The target is bacteriohemerythrin, from bacteria.

Target sequence: MQRGSLKIEWDESLMTGNRIIDLQHKYLIDIINELAEAIEAGTAGSVISKIINLLKYYTLWHFEREEQCMERYKCPMAEQNKSAHGKFIETFESFQEEYRQSGGTEDIAMRMYTELTDWLVKHIKKIDMGIEPCIHSYESSKNGND

Starting antibody Fv, numbered sequentially along each chain: VH: EVQLQESGAELMKPGASVKISCKATGYISSDNEIEWIKQRPGHSLEWIGEIDPKSGSTYYNEKVKGKVTFTADASSNTAYMQLSSLTSEDSAVYYCARAVDTQYYWGQGTTLTVSS VL: DIELTQSPATLSVTPGDSVSLSCRASQSVFFFLHWYQQKSHESPRLLIKYAVLLRSGIPSRFSGSGSGTDFTLSINSVETEDFGVYFCQQLYDESFTFGGGTKLDIK

Predicted starting complex, target first:
Amino acid sequence: MQRGSLKIEWDESLMTGNRIIDLQHKYLIDIINELAEAIEAGTAGSVISKIINLLKYYTLWHFEREEQCMERYKCPMAEQNKSAHGKFIETFESFQEEYRQSGGTEDIAMRMYTELTDWLVKHIKKIDMGIEPCIHSYESSKNGND
Amino acid sequence: EVQLQESGAELMKPGASVKISCKATGYISSDNEIEWIKQRPGHSLEWIGEIDPKSGSTYYNEKVKGKVTFTADASSNTAYMQLSSLTSEDSAVYYCARAVDTQYYWGQGTTLTVSS
Amino acid sequence: DIELTQSPATLSVTPGDSVSLSCRASQSVFFFLHWYQQKSHESPRLLIKYAVLLRSGIPSRFSGSGSGTDFTLSINSVETEDFGVYFCQQLYDESFTFGGGTKLDIK
Repeated sequence: MQRGSLKIEWDESLMTGNRIIDLQHKYLIDIINELAEAIEAGTAGSVISKIINLLKYYTLWHFEREEQCMERYKCPMAEQNKSAHGKFIETFESFQEEYRQSGGTEDIAMRMYTELTDWLVKHIKKIDMGIEPCIHSYESSKNGND
Repeated sequence: EVQLQESGAELMKPGASVKISCKATGYISSDNEIEWIKQRPGHSLEWIGEIDPKSGSTYYNEKVKGKVTFTADASSNTAYMQLSSLTSEDSAVYYCARAVDTQYYWGQGTTLTVSS
Repeated sequence: DIELTQSPATLSVTPGDSVSLSCRASQSVFFFLHWYQQKSHESPRLLIKYAVLLRSGIPSRFSGSGSGTDFTLSINSVETEDFGVYFCQQLYDESFTFGGGTKLDIK
């Protein structure tokens, strides 16, 4: 009976140092963990589909806010981030379609969960960690010829 | 499984200070903040703020700035809220709350009565 | 701060009735809204996360709907254990505001 935790634990390694972005990442992880719990519990496919739809809407909302923040502060990773977000959405929609075509099988839900969470954690640690330093640098240099 | 146990009811005089504790028992799998919520008799719930139990980092509702101070003792899984310069408007039930996994746990509440 | 207006303030019903409780936000909170139940002399209990996600252990007669500014908590066939006060909370901005509550009373 190895239940293994599917859930992502929030900890300091995920913190970008920007309170608003960290709050949004915490909500994203919380919704991902709702999906994990539903999968582990063998919940009806209609409930899992509701969580998947919520996760998609939240992710789009979060990505838009993050992109706006990086644009406002002229972050050097802004284009890389926007490109990564676009690729993630394409991947998410591909998994969502695969899940629909399968009739909502647990195996597809599990694969989707795993791949999406792996991507999100890597994205936070690689790209989003640059947000707070970027904001600080922008505010420190506001008197120059940018 | 997870329980948040708050310290007992307090009867205080105006101008005093009080410290309310919130102790977590059971398995805690995450580093989510400990939140504090106020409920005056006949009123709704008011979010007071939060403390990260690991780092000690705090964030306060601007309406209570200067009134409350949060601390935490990670070794005992206990968070504290100190209220200073008490007035009758501080009479309320005070809850601590914490997310663990996807669940949200509340303490039983600490009733604070401030009277002359 | 984002204000949440709950209506009605009090709703008197007979067990078995179906009811809807409203929460209206002063500006869009998207789907960042939780619903709580508070029975007399008890701490609040989380019923619904993110407007629509029913908590484990909460009876299926409870459901949530809405997004943006208008949110509804529905109870199909109210039972005697459901009487109490219901609060909504927005989590969209850092004020984390609660509504004023709707008291569900036995008729």

All structures and binding effects here are computed; none are measured.

The first variant pairs heavy-chain S55N with light-chain F32R. S55 makes no lasting contact, while F32 rests against target Y27, Y58 and W61. Relative to the start, the pair makes a much poorer predicted binder. No reliable complex emerges, perhaps because arginine brings charge into an aromatic patch.

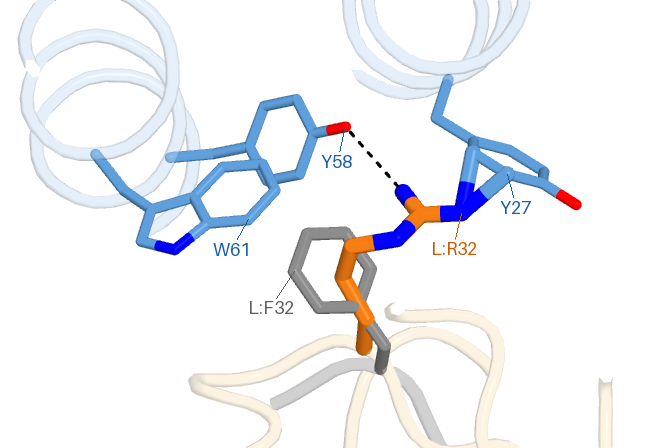
Light-chain F32R beside target Y27, Y58 and W61, with the old side chain gray, the new one orange and target residues blue. The close-ups each come from a single predicted structure, whose polar contacts are dashed; the text goes by what most predictions agree on, which may be fewer bonds.

Next is light-chain L53W+E94W. L53 touches target E34, K50 and L54; E94 touches I20 and forms a salt bridge with R19. Should the binder carry these swaps, its predicted affinity will fall sharply. Its placement becomes uncertain; crowding or the loss of the charge pair could be responsible.

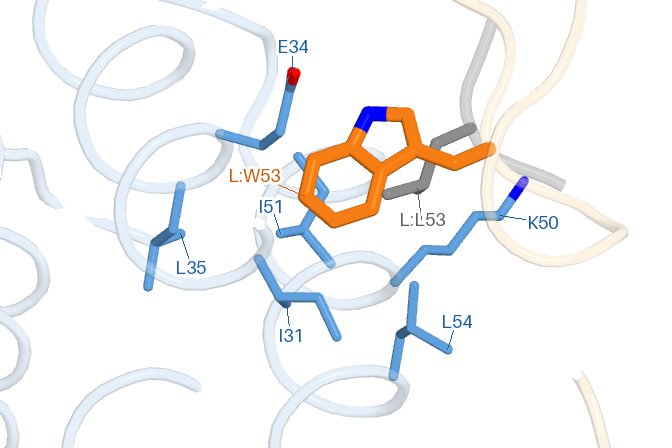
Light-chain L53W near target E34, K50 and L54.

Light-chain F31E+L53R changes that leucine along with F31, which meets target I31, L54, Y57 and Y58. Against the start, it is predicted to leave a far poorer binder. The model cannot settle on a complex, plausibly because both swaps put charge against nonpolar surface.

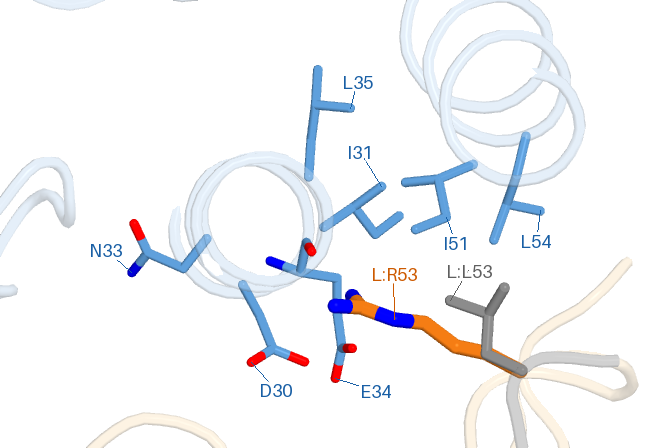
Light-chain L53R near target E34 and L54, with the variant laid onto the earlier design's pose.

Heavy-chain Y59S comes with light-chain Y50L. Y59 lies against target R19; Y50 hydrogen-bonds to target D30 and touches I31 and L54. With these swaps, the binder is expected to grip much worse. No dependable pose results, and either missing ring could matter.

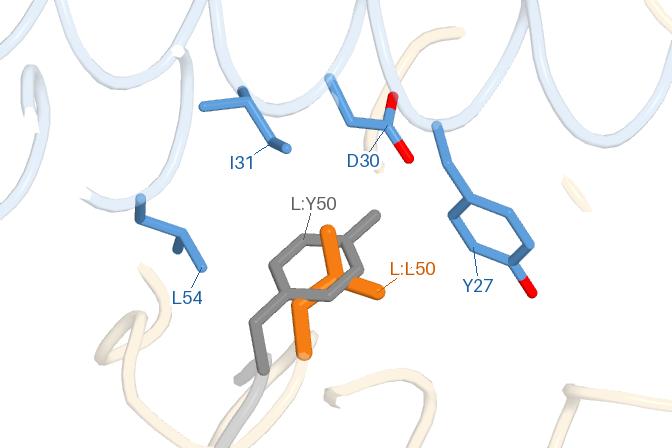
Light-chain Y50L near target D30, I31 and L54.

In light-chain Y92V+D93S, the tyrosine touches target W61 and hydrogen-bonds to R65, while the aspartate has no regular partner. Predicted affinity, with the start as reference, increases, and both swaps carry forward. The new residues only graze target I20, with S93 also brushing L23. Light-chain F30 gains target Y58 as F31 loses Y57 and Y58, and light-chain E94 trades its R19 salt bridge for a backbone hydrogen bond. Smaller side chains may let the loops settle differently, though the contacts do not clearly explain the gain.

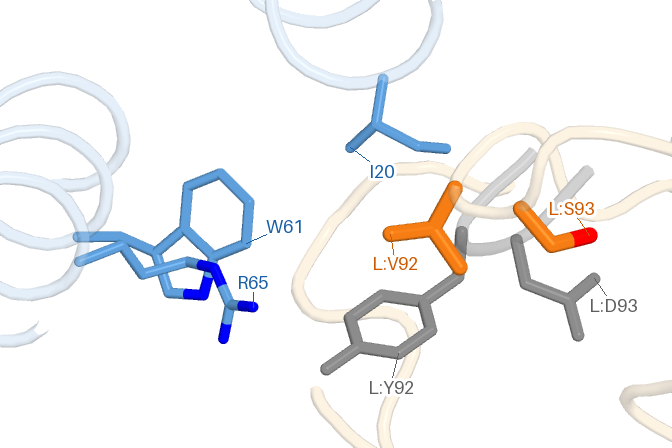
Light-chain Y92V+D93S with target I20, W61 and R65.

Light-chain V52L+F96L alters residues touching target K50 and L23, respectively. Relative to the best design so far, it makes a much poorer predicted binder. Neither leucine holds a contact, and heavy-chain T102 shifts from target N33, E34 and E37 to D30. Shape seems to matter even among nonpolar side chains.

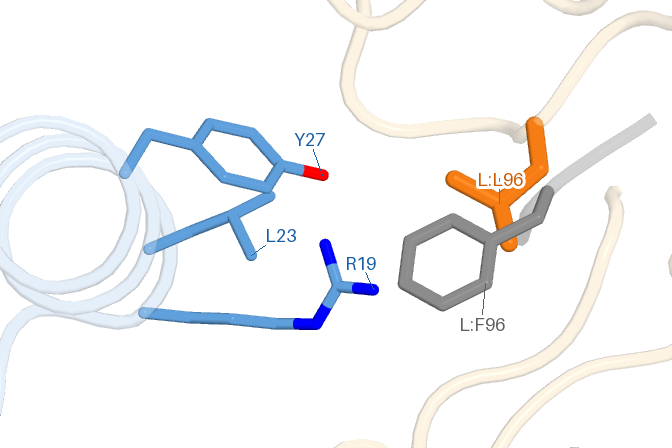
Light-chain F96L near target R19, L23 and Y27.

Before light-chain L53I+L91V, L53 touches target E34, K50, I51 and L54, and L91 sits against Y27 with a backbone hydrogen bond. Should the binder carry both, its predicted affinity will fall. V91 keeps its contacts, but I53 loses K50 and I51, suggesting that isoleucine's branching fits less well.

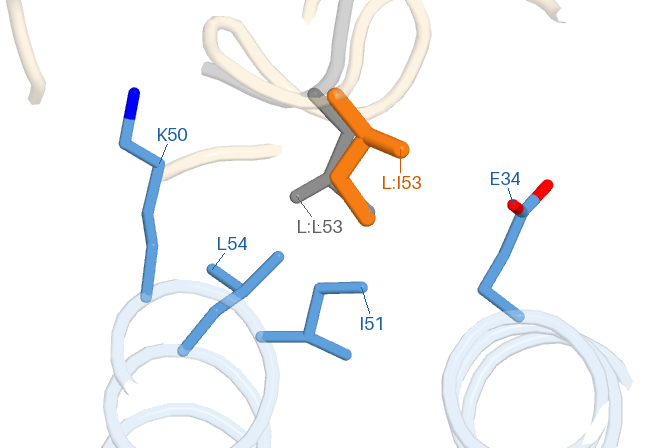
Light-chain L53I with target E34, K50, I51 and L54.

Light-chain Y50M+L53R replaces the same leucine and the tyrosine that now meets target Y27, D30 and I31, as well as L54. Against the best design so far, it is predicted to leave a far poorer binder. There is no trustworthy pose; losing the ring or adding charge beside L54 may disrupt the fit.

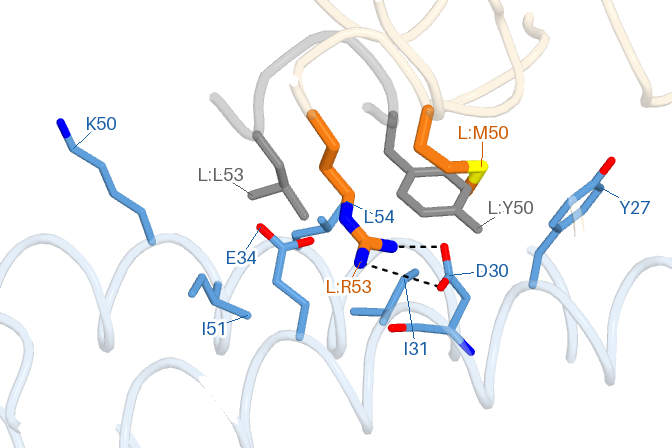
Light-chain Y50M+L53R near target D30, I31, E34 and L54.

Heavy-chain S29H joins light-chain F30V. S29 skims target E9, and F30 touches target Y57, Y58 and W61. With these swaps, the modelled binder grips about the same, and neither is kept. H29 meets E9 more fully and V30 loses Y58, while light-chain F31 regains Y57, so the changes may offset one another.

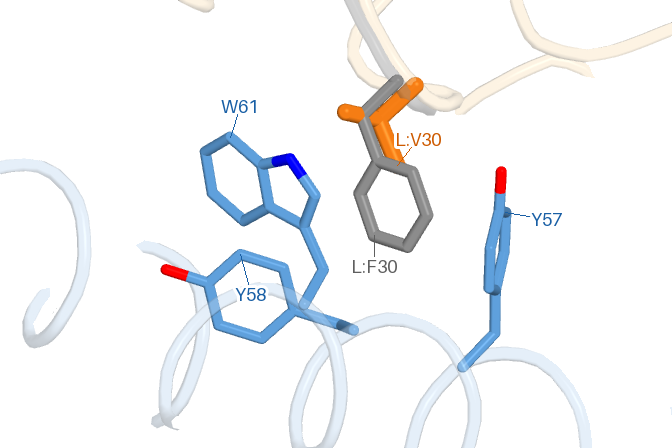
Light-chain F30V beside target Y57, Y58 and W61.

Heavy-chain D52Y+S57K changes residues with no consistent target contact. Predicted affinity, with the best design so far as reference, increases, and both swaps carry forward. Y52 reaches target E12 and M15, K57 touches M15, and heavy-chain S55 gains a backbone hydrogen bond to E12. Longer side chains apparently extend the interface onto this loop, and replacing an acid with a neutral ring may suit its negative charge.

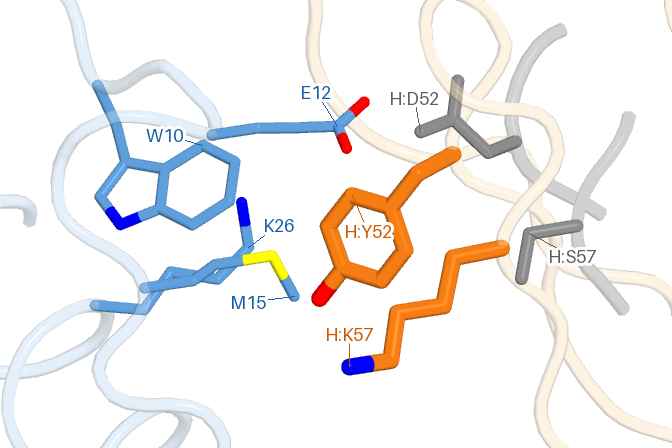
Heavy-chain D52Y+S57K with target W10, E12, M15 and K26.

Heavy-chain E33W+Y59E replaces the salt-bridge partner of target K26 and the ring against target R19. Relative to the best design so far, it makes a poorer predicted binder. W33 touches target W10, and E59 pairs with R19, but these seemingly fail to repay the lost K26 bridge and lost contacts with target E12 and L54.

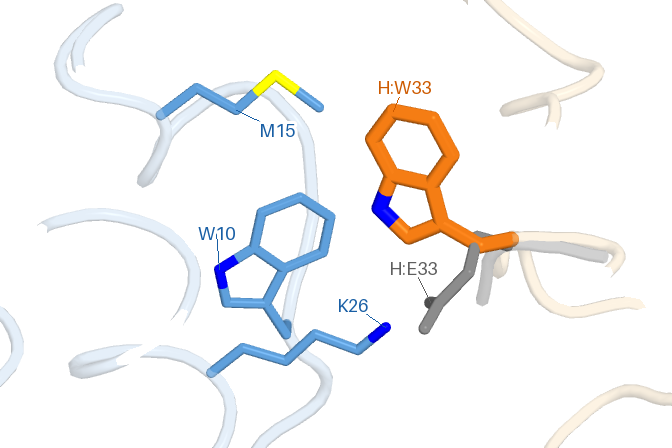
Heavy-chain E33W near target W10, M15 and K26.

Heavy-chain D101L accompanies light-chain F32L. D101 touches target K7, and F32 meets target Y27, Y58 and W61. Should the binder carry both, its predicted affinity will rise, so both are kept. L32 preserves the ring's partners, while L101 nestles against target W10, K26, I29 and D30. Heavy-chain T102 leaves target N33 and E34 for Y27 and a hydrogen bond to D30. Burying leucine in place of an acid is a likely contributor, although neither swap is tested alone.

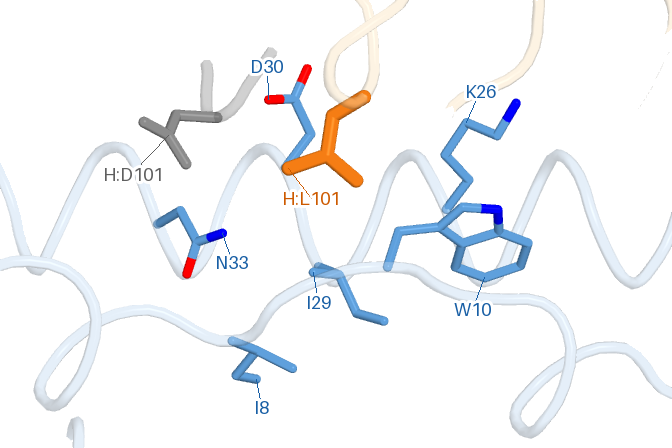
Heavy-chain D101L near target W10, K26, I29 and D30, with the old binder laid onto the new pose.

Heavy-chain S55K comes with light-chain K49Y. S55 hydrogen-bonds to target E12, and framework residue K49 forms salt bridges with target D30 and E34. Against the best design so far, the pair is predicted to leave a poorer binder. K55 still bonds to E12 and Y49 hydrogen-bonds to E34, but the bridges vanish and heavy-chain L101 loses W10, I29 and D30. These acids probably favor a positive partner.

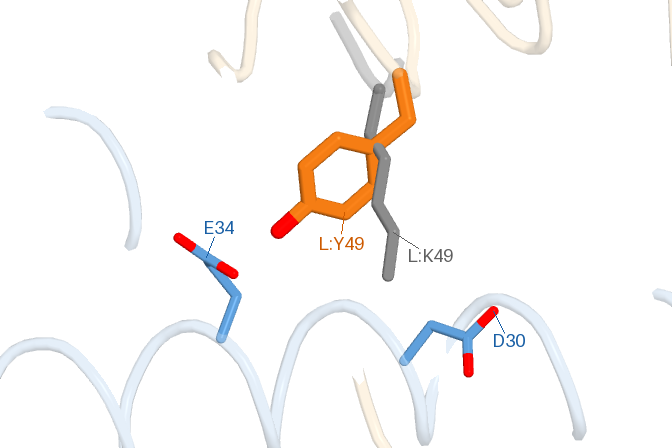
Light-chain K49Y with target D30 and E34.

Heavy-chain Y59I+light-chain Y50F revisits the tyrosines against target R19 and against target Y27, D30 and I31, respectively. With these swaps, the binder is expected to grip about the same, and neither is kept. Both retain their neighbors, though F50 cannot hydrogen-bond to D30. The ring may matter more than its hydroxyl, or a new backbone bond from heavy-chain T102 to D30 may compensate.

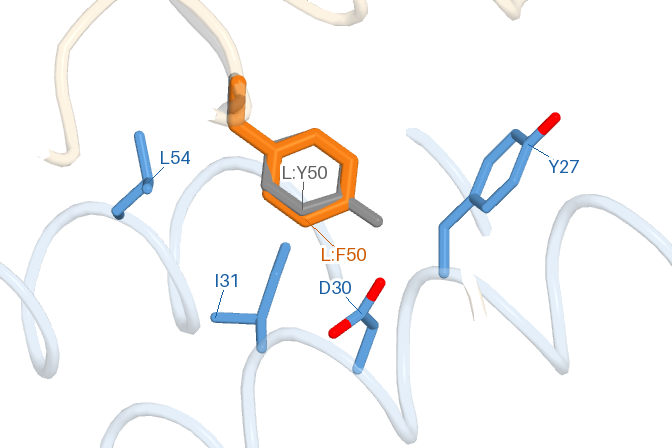
Light-chain Y50F with target Y27, D30 and I31.

Heavy-chain S30T joins light-chain F31I. S30 has no stable contact, while F31 touches target L54 and Y58. Predicted affinity is roughly maintained, and the best design so far stands. T30 remains unengaged; I31 keeps both partners and adds target Y57, suggesting that nonpolar bulk suffices here.

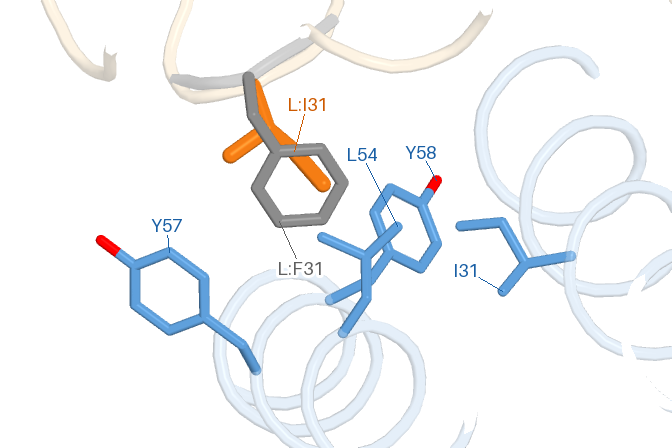
Light-chain F31I beside target L54, Y57 and Y58.

Heavy-chain Y52F is paired with light-chain Y50I. Y52 touches target E12 and M15 and now hydrogen-bonds to K26; Y50 meets target Y27 and I31 and bonds to D30. Relative to the best design so far, this makes a poorer predicted binder. F52 retains only M15, and the new isoleucine loses D30. Either loss could contribute, though every variant without a ring at light-chain 50 fares worse.

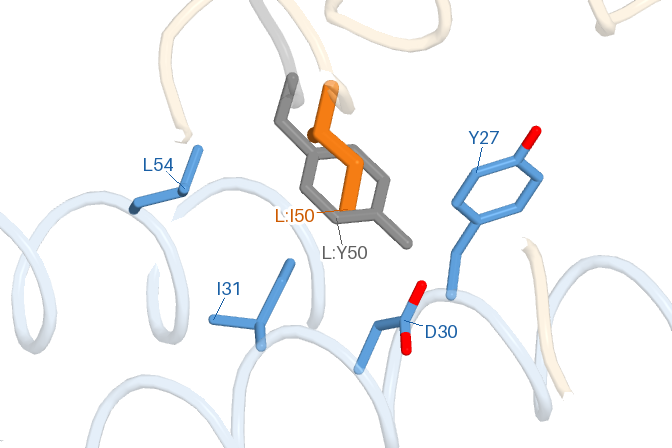
Light-chain Y50I with target Y27, D30 and I31.

The best design overall carries heavy-chain D52Y+S57K+D101L and light-chain F32L+Y92V+D93S. It is predicted to bind far better than the start, with a confidently modelled interface.

Final sequence: VH: EVQLQESGAELMKPGASVKISCKATGYISSDNEIEWIKQRPGHSLEWIGEIYPKSGKTYYNEKVKGKVTFTADASSNTAYMQLSSLTSEDSAVYYCARAVLTQYYWGQGTTLTVSS VL: DIELTQSPATLSVTPGDSVSLSCRASQSVFFLLHWYQQKSHESPRLLIKYAVLLRSGIPSRFSGSGSGTDFTLSINSVETEDFGVYFCQQLVSESFTFGGGTKLDIK

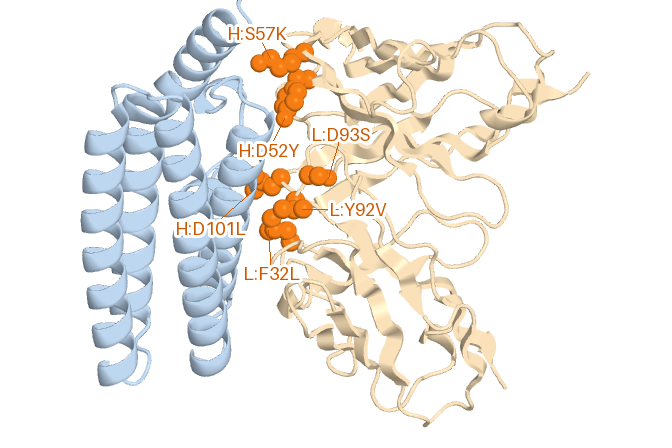
The final complex, with the target pale blue, the binder pale orange and side chains that differ from the start as orange spheres.

The predictions favor nonpolar side chains at light-chain 30, 31 and 32, facing target Y27, L54, Y57, Y58 and W61; these need not be aromatic. They favor a ring at light-chain 50 beside target D30 and I31, and keeping light-chain V52, L53 and F96. Small residues suit light-chain 92 and 93. Leucine suits heavy-chain 101 against target W10 and I29, as does tyrosine at heavy-chain 52 against E12, M15 and K26, introduced alongside heavy-chain K57.

Charge is favored where it has a partner: heavy-chain E33 with target K26, heavy-chain E50 with target R19, and light-chain K49 and R55 with the acidic D30 and E34 patch. The predictions argue against breaking these pairs, putting charge at light-chain 31, 32 or 53, or enlarging light-chain 53. Because the swaps all come in pairs, each single-position preference remains an inference.